Design review of an antibody Fv against an Enterobacteriaceae DUF551 domain-containing protein

The site on this DUF551 domain-containing protein posed a problem of mixed chemistry. Its strands and loops set aromatic and aliphatic side chains among serines, exposed backbone groups and charges of both signs. An antibody had to cover the greasy parts while finding partners for the polar groups it buried. Nothing was tested at the bench, and all structures and changes in binding described here came from a model.

The target sequence was: MEWIKCSERMPDDTQMVWAFSQGEIVAAYWNYVMCPIEYKKYRAFTYLSGSLLEHVTHWMPLPEPPSE

The starting Fv was: VH: QVQLPESGPRLVKPSETLSLTCSVSGESISSNGHQWTWIRQHPGKGLEWIGNILPKIGPHYSPSLKTRLTISIDTSKNQFYLRLNSATAADTAVYYCARRVLLVNDDGRRTVVMDVWGQGTTVTVSS VL: DIVMTQSPLSLPVTPGEPASISCRSSQSRRHRRRRISPDWYLQKPGQSPQLLIYLVSNRFSGVPDRFSGSGSGTYFTLKISRVEAEDVGVYYCMQKGPDSDTFGQGTKVEIK

Modelled complex:
């Protein structure tokens, strides 16, 4: 598995990823975020808590959770 | 307009489970990009964040409550829930639910904030 | 986790006076590269909290321009240029971290 540069390709759809941001590897989420003032959807990386994660330069897919 | 009324028992006995419901009206709880949050406020004290739930990921909990805490969502009823096991007097508080949404500032920087809050419901944990 | 410390905890004011509330964050060593950018909430008597300021200095929709926020690093200030009677209540700063949201202790603003 290799890191994917955000400048080359972003994740295709909503998914959990390993994100590289400011020298740290972060378990993150690529998802929609809604701005009700603009009534507009954005895509963004977040921490799994839902807080915005800024300055992501690289990512790679996280595996799905194991099935039972 | 989006409203977030909280409901549930007002009195909980020690060691029992504190259970609350937040009913979301005015929009779908599964709307992409929204996050749903529980916050509490102890008598005469400040606000304490309890946890968030993202409809397609699941919950994320305050470390101090994580071992007793379950937050869940029922999209068919447009509700999300708080369960706090093994209640003690220290859990006596006003409980709020809130919506977390994106805001973008003039510089294009993004953050999430709690823009809509419920009215709050008081839960007392007492014998 | 980051601790948010507010000062003062009680602030009696006369209407028409300016008011100033400070908020200081502890700096997490794991996250020292991440910018601290608190929000401010107001809880008026008998009401739920409401958002006033986000990302240090940005007024939320409908918030009067007598409210302003500033600061950088670990020290932040909310100012009310001329306090009105409707501004009484408890003011909270809040920072969103990777694992948790953290509120300050609150500053109670009241008419003296």
């Amino acid at each position: 598995m290799e890191w994917i540069k955000c400048s080359e390709r972003m994740p295709d759809d909503t998914q959990m990823v390993w994100a590289f941001s400011q020298g740290e590897i972060v378990a993150a989420y690529w998802n929609y975020v809604m701005c009700p003032i603009e009534y507009k959807k954005y895509r963004a990386f977040t921490y799994l808590s839902g807080s915005l994660l800024e300055h992501v330069t690289h990512w790679m897919p996280l595996p799905e959770p194991p099935s039972e | 307009q989006v409203q977030l009324p909280e409901s549930g028992p007002r009195l909980v006995k020690p060691s029992e489970t504190l259970s609350l419901t937040c009913s979301v009206s005015g929009e779908s709880i599964s709307s992409n990009g929204h996050q749903w949050t529980w916050i509490r406020q102890h008598p005469g004290k400040g606000l304490e964040w309890i946890g968030n739930i993202l409809p397609k990921i699941g919950p994320h909990y305050s470390p101090s409550l994580k071992t007793r805490l379950t937050i869940s969502i029922d999209t068919s009823k447009n509700q999300f829930y708080l369960r706090l096991n093994s209640a003690t007097a220290a859990d006596t508080a006003v409980y709020y639910c809130a919506r977390r949404v994106l805001l973008v500032n003039d510089d294009g920087r993004r953050t999430v904030v709690m823009d809509v809050w419920g009215q709050g419901t008081t839960v007392t944990v007492s014998s | 986790d980051i601790v948010m410390t507010q000062s003062p905890l009680s602030l009696p004011v006369t209407p028409g006076e300016p008011a100033s509330i400070s908020c200081r964050s502890s700096q997490s060593r794991r996250h020292r590269r991440r910018r601290i950018s608190p929000d401010w909430y107001l809880q008026k008597p008998g009401q739920s909290p409401q958002l006033l300021i986000y990302l240090v200095s940005n007024r939320f929709s409908g918030v009067p321009d007598r409210f302003s926020g500033s600061g950088s690093g670990t020290y932040f200030t909310l100012k009310i240029s001329r306090v009105e009677a409707e501004d009484v209540g408890v003011y909270y700063c809040m920072q969103k971290g990777p694992d948790s949201d953290t509120f300050g202790q609150g500053t109670k603003v009241e008419i003296k």

Residues are numbered sequentially along each chain rather than by an antibody scheme. Those marked heavy or light belong to the binder, and all others to the target. Each variant was built on and compared with the baseline, meaning the best design up to that point.

At the start, heavy CDR-H3 lay across Val33, Cys35, Pro36, Ile37, Tyr42 and Leu52, and heavy CDR-H1 met Tyr32 and Met34. Both chains approached the loop around Ser49, while light CDR-L1 reached Ser21, Gln22 and Glu24.

With heavy Gly33 changed to Arg in CDR-H1, the first variant was predicted to bind far more weakly. The glycine had only grazed Tyr32, Val33 and Met34. The arginine lay against Tyr32 but brought its positive charge near Lys41, and heavy Val112 lost its contact with Leu52. Repulsion and added bulk were both plausible causes.

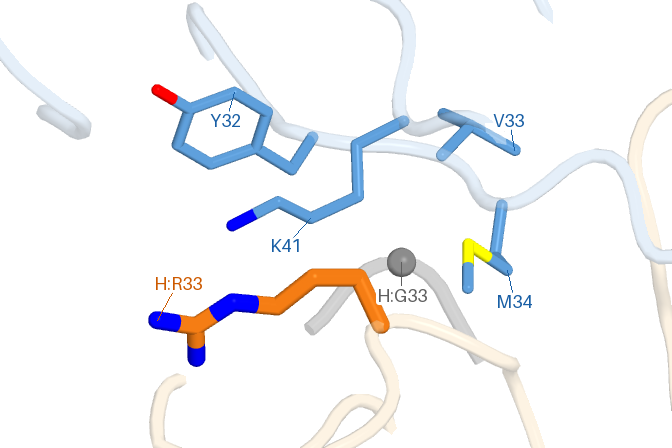
Heavy Gly33 to Arg beside Tyr32, Val33, Met34 and Lys41, with the old side chain gray, the new one orange and target residues blue. Here and below, any dashes link polar atoms that lie close in one sampled model; the text follows the consensus of the predictions, so the two can differ.

Light Asp101 to Ser, in CDR-L3, was predicted to bind more weakly. The aspartate had brushed Ser51, and the serine made no lasting contact with the target. So faint a contact did not readily explain the loss.

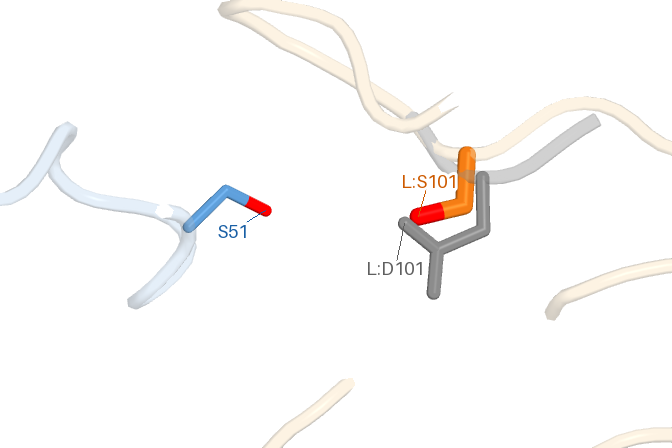
Light Asp101 to Ser, shown with Ser51.

Light Pro98 to Trp, also in CDR-L3, left predicted binding about the same. Both rings rested against Tyr47. The backbone hydrogen bond from this position to Ser49 disappeared, while heavy Ile57 picked up a contact with Thr14. The position accepted a much larger ring without net benefit, and the proline stayed.

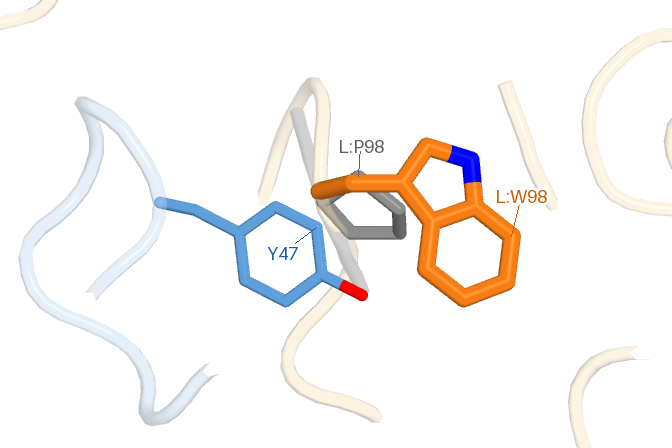
Light Pro98 to Trp, shown with Tyr47.

A variant combining heavy Asn52 to Thr, heavy Leu102 to Phe and light Arg34 to Pro was predicted to bind more weakly. The phenylalanine kept the leucine's contacts with Val33, Cys35 and Tyr42 and its backbone hydrogen bond with Met34, while adding nonpolar contact with Met34 and Leu52. The threonine, however, lost the asparagine's hydrogen bond to the Ser49 backbone. The proline gave up the arginine's hydrogen bonds to Ser21, Gln22 and Tyr47 and its salt bridge with Glu24. These polar losses may have outweighed the wider packing, though no mutation was tested alone.

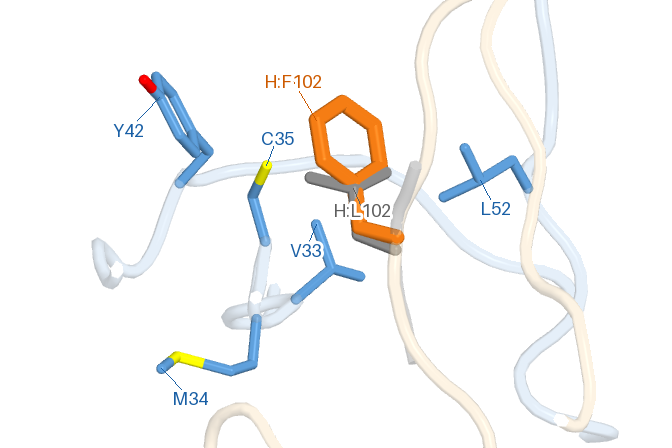
Heavy Leu102 to Phe among Val33, Met34, Cys35, Tyr42 and Leu52.

Heavy Val104 to Ile, in CDR-H3, was predicted to bind more tightly and became the baseline. Both side chains sat against Tyr42. Isoleucine keeps valine's branching close to the backbone and adds one carbon, so it probably covered the aromatic ring more fully without disturbing the loop.

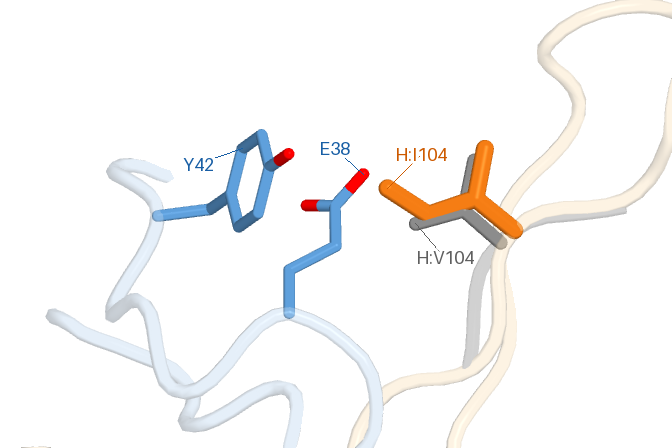
Heavy Val104 to Ile, shown with Glu38 and Tyr42.

For heavy Arg109 to Tyr, further along CDR-H3, predicted binding was essentially unchanged, and the mutation was not kept. The arginine had formed a salt bridge with Glu54, whereas the tyrosine found no stable partner. Light Arg33 meanwhile settled against Gln22. The salt bridge appeared dispensable, perhaps because water competes well for such charged groups.

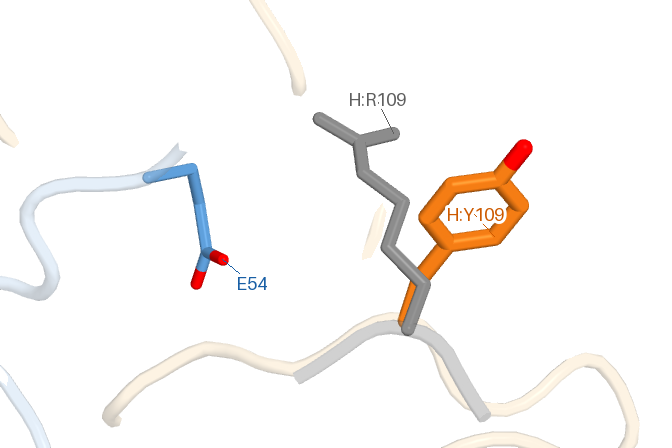
Heavy Arg109 to Tyr, shown with Glu54.

Heavy His60 to Leu, heavy Val101 to Met and light Pro98 to Leu together were predicted to bind far more weakly. Heavy Leu60 still touched Leu48 and Ser49, and light Leu98 still touched Tyr47. The methionine kept the valine's contact with Pro36 and added Met34, and heavy Ile57 reached Thr14. The contacts did not explain the drop, and keeping the same neighbors was evidently no guarantee of a good fit.

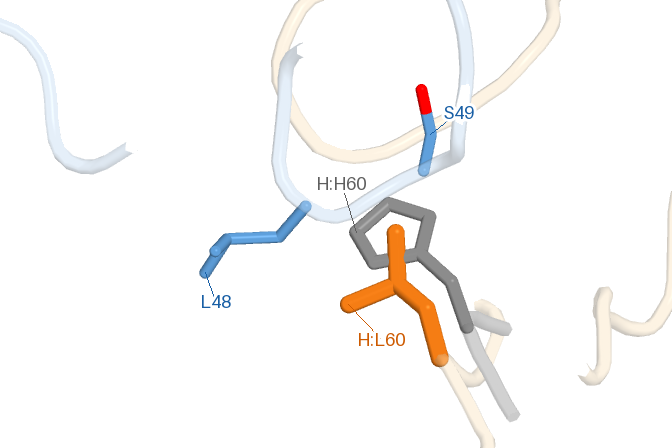
Heavy His60 to Leu, shown with Leu48 and Ser49.

When heavy Arg109 was changed to Glu, the Fv was predicted to bind far more weakly, and the model could no longer place it reliably on the target. The mutation put an acid where the arginine had paired with Glu54. Since neutral tyrosine had been tolerated, repulsion between carboxylates was a likelier cause than the missing salt bridge.

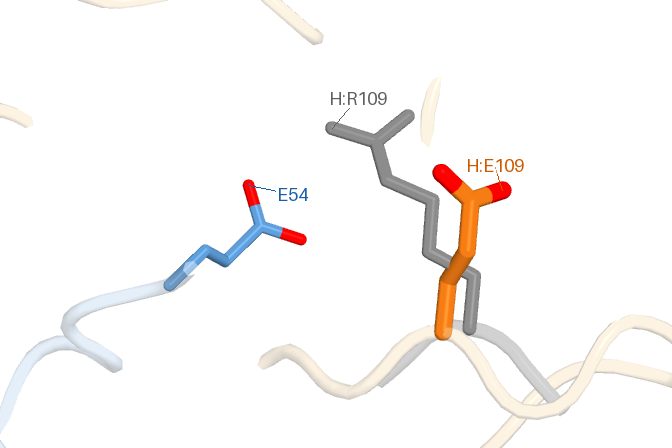
Heavy Arg109 to Glu near Glu54, with the variant overlaid on the baseline pose.

The combination of heavy Ile104 to Phe, heavy Val112 to Lys and light Arg33 to Asn was predicted to bind far more weakly, with no trustworthy binding orientation. In the baseline, these positions had touched Tyr42, touched Leu52 and hydrogen bonded to the Gln22 backbone, respectively. A charged lysine against Leu52 or an oversized ring against Tyr42 could have been responsible, but the new contacts were unknown and the effects could not be separated.

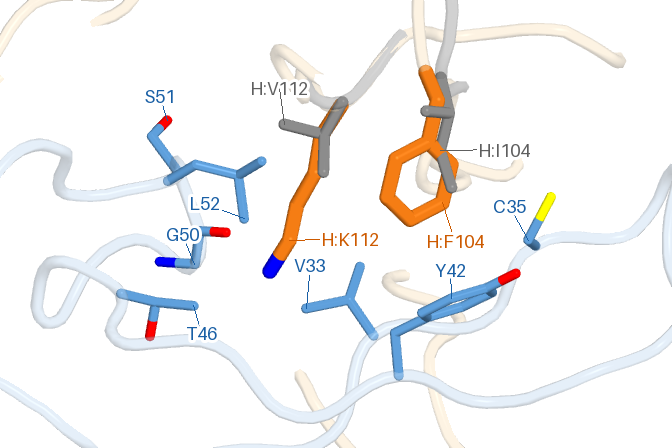
Heavy Val112 to Lys and heavy Ile104 to Phe overlaid on the baseline pose, with nearby residues including Val33, Cys35, Tyr42 and Leu52.

Heavy Ile104 to Glu, light Arg34 to Asn and light Gly97 to Glu gave a variant predicted to bind far more weakly. Heavy Glu104 hardly reached Tyr42, a ring that had suited nonpolar side chains. The shorter, neutral asparagine lost the arginine's bonds to Ser21, Gln22 and Glu24, and light His31 also lost a hydrogen bond to Glu24. Light Glu97 only skimmed Ser51, where the glycine had skimmed both Ser49 and Ser51. Nonpolar and polar contacts had gone at once, so the cost may have been shared.

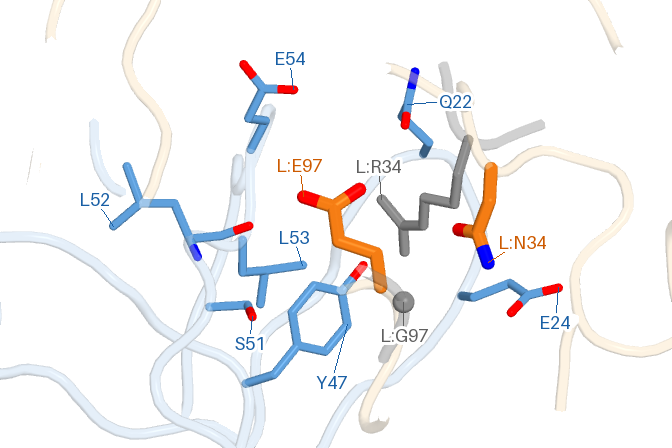
Light Arg34 to Asn and light Gly97 to Glu, with residues including Gln22, Glu24, Tyr47 and Ser51.

Pairing heavy Asp115 to Thr with light Gly97 to Ala was predicted to make the Fv bind more weakly. The aspartate had marginal contact with Pro36 and the glycine with Ser49 and Ser51, and neither replacement engaged the target. Elsewhere, heavy Leu103 left Ile37 and light Arg33 lost its hydrogen bond to Gln22. These indirect changes suggested that one or both positions helped shape the binding loops.

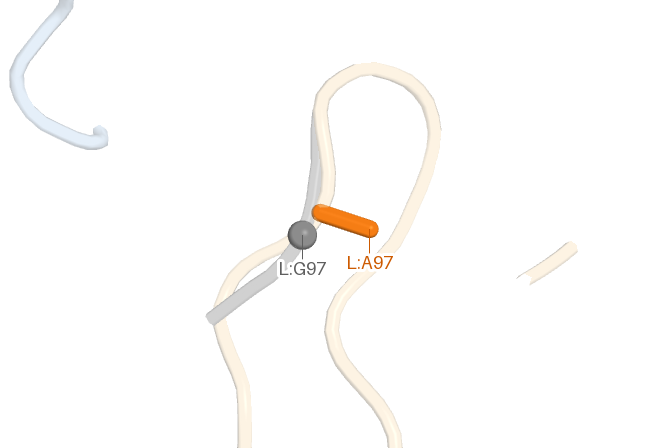
Light Gly97 to Ala, with no target residue near enough to be drawn.

Heavy Leu103 to Met with light Arg33 to Lys was predicted to bind more tightly, and both mutations entered the baseline. The methionine did not hold the leucine's contact with Ile37 in this model, and the lysine only brushed Gln22, whose backbone the arginine had hydrogen bonded. The contacts therefore offered no explanation for the gain, and neither mutation could be credited alone.

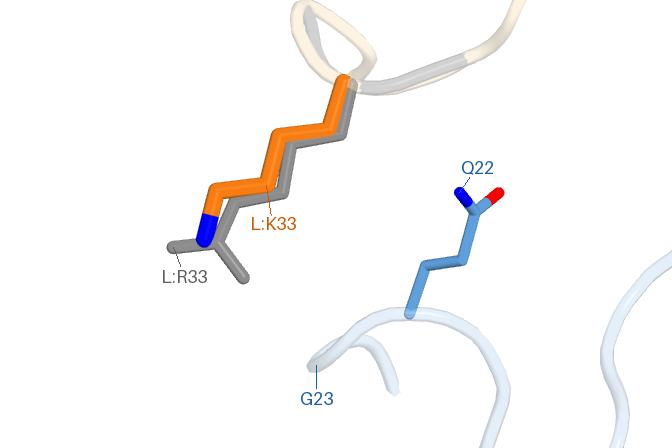
Light Arg33 to Lys, shown with Gln22 and Gly23.

A variant carrying heavy Ile104 to Leu and light Arg34 to Tyr was predicted to bind more weakly. The leucine remained against Tyr42. The tyrosine lay against Tyr47 but abandoned the arginine's bonds to Ser21, Gln22 and Glu24. Light His31 gained contacts with Val26 and Tyr47, as did light Lys33 with Gln22. The new packing apparently could not replace that polar network, although the differently branched leucine may also have cost something.

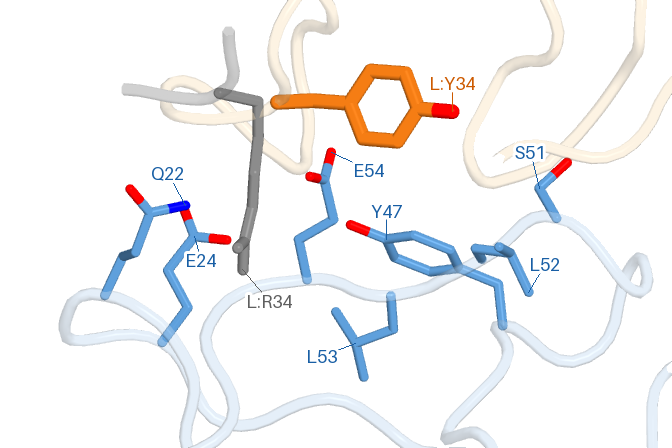
Light Arg34 to Tyr, with residues including Gln22, Glu24 and Tyr47.

With heavy Asn32 to Glu, heavy His34 to Phe and heavy Leu54 to Gln, the Fv was predicted to bind more tightly, and this became the baseline. In CDR-H1, the glutamate kept the asparagine's contact with Tyr32 and added a salt bridge with Lys41. The phenylalanine lay against Met34 and Tyr39 as the histidine had, though without its hydrogen bond to Tyr39. In CDR-H2, the glutamine traded the leucine's contact with Gly50 for a hydrogen bond to Asn31. Heavy Glu27 also reached Tyr39, and heavy Arg100 and light Pro98 gained hydrogen bonds to Ser49. An acid near Lys41 made sense given the earlier arginine at heavy position 33, but the gain belonged to the set as a whole.

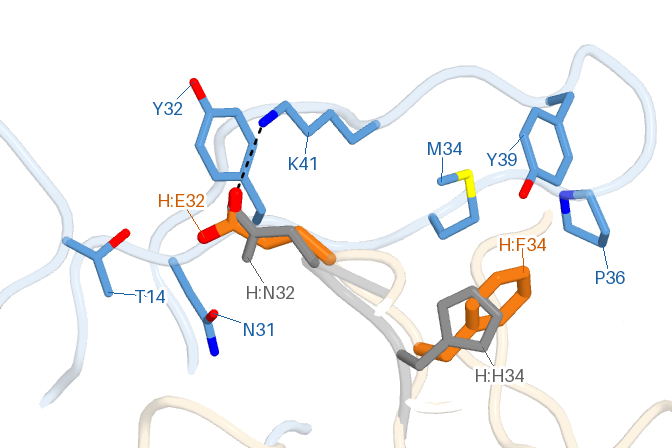
Heavy Asn32 to Glu and heavy His34 to Phe, with residues including Tyr32, Met34, Tyr39 and Lys41.

Heavy His60 to Tyr, in CDR-H2, made little difference to predicted binding and was not retained. The tyrosine met Leu48 and Ser49 just as the histidine had, and heavy Glu32 made additional contact with Lys41. Either ring seemed adequate against this loop.

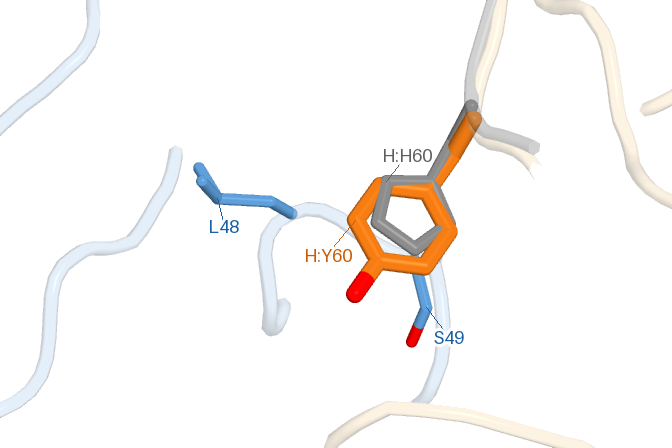
Heavy His60 to Tyr, shown with Leu48 and Ser49.

The best design overall carried heavy Glu32, Phe34, Gln54, Met103 and Ile104, together with light Lys33. It was predicted to bind far more tightly than the starting Fv, with a confidently modelled interface. In that model, heavy Met103 did touch Ile37, and heavy Gly33 formed a backbone hydrogen bond with Met34.

Its sequence was: VH: QVQLPESGPRLVKPSETLSLTCSVSGESISSEGFQWTWIRQHPGKGLEWIGNIQPKIGPHYSPSLKTRLTISIDTSKNQFYLRLNSATAADTAVYYCARRVLMINDDGRRTVVMDVWGQGTTVTVSS VL: DIVMTQSPLSLPVTPGEPASISCRSSQSRRHRKRRISPDWYLQKPGQSPQLLIYLVSNRFSGVPDRFSGSGSGTYFTLKISRVEAEDVGVYYCMQKGPDSDTFGQGTKVEIK

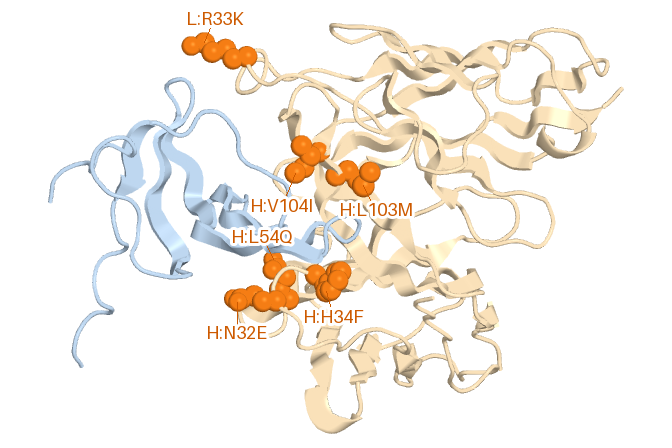
The final complex, with the target pale blue, the binder pale orange and side chains that differ from the start as orange spheres.

The predictions favored a nonpolar CDR-H3 core, with heavy Leu102 against Val33, Cys35 and Tyr42, heavy Val101 against Pro36 and heavy Val112 against Leu52. The clearest single gain was heavy Ile104 against Tyr42. Around this core they favored matched polar partners: heavy Gln35, Asn52 and Arg100 at the Ser49 to Ser51 loop, and light Arg34 at Ser21, Gln22 and Glu24. Every variant replacing light Arg34 fared worse, though each also carried other mutations. They also favored, as a group, an acid at heavy 32 facing Lys41, an aromatic ring at heavy 34 against Met34 and Tyr39, and an amide at heavy 54 for Asn31.

The model tolerated larger rings at heavy 60 and light 98 without rewarding them. It argued for keeping heavy Gly33 and light Asp101, and for caution at heavy Asp115 and light Gly97, despite their slight contacts. Above all, the predictions disfavored like charges at the interface, whether a bulky positive side chain near Lys41 or an acid facing Glu54.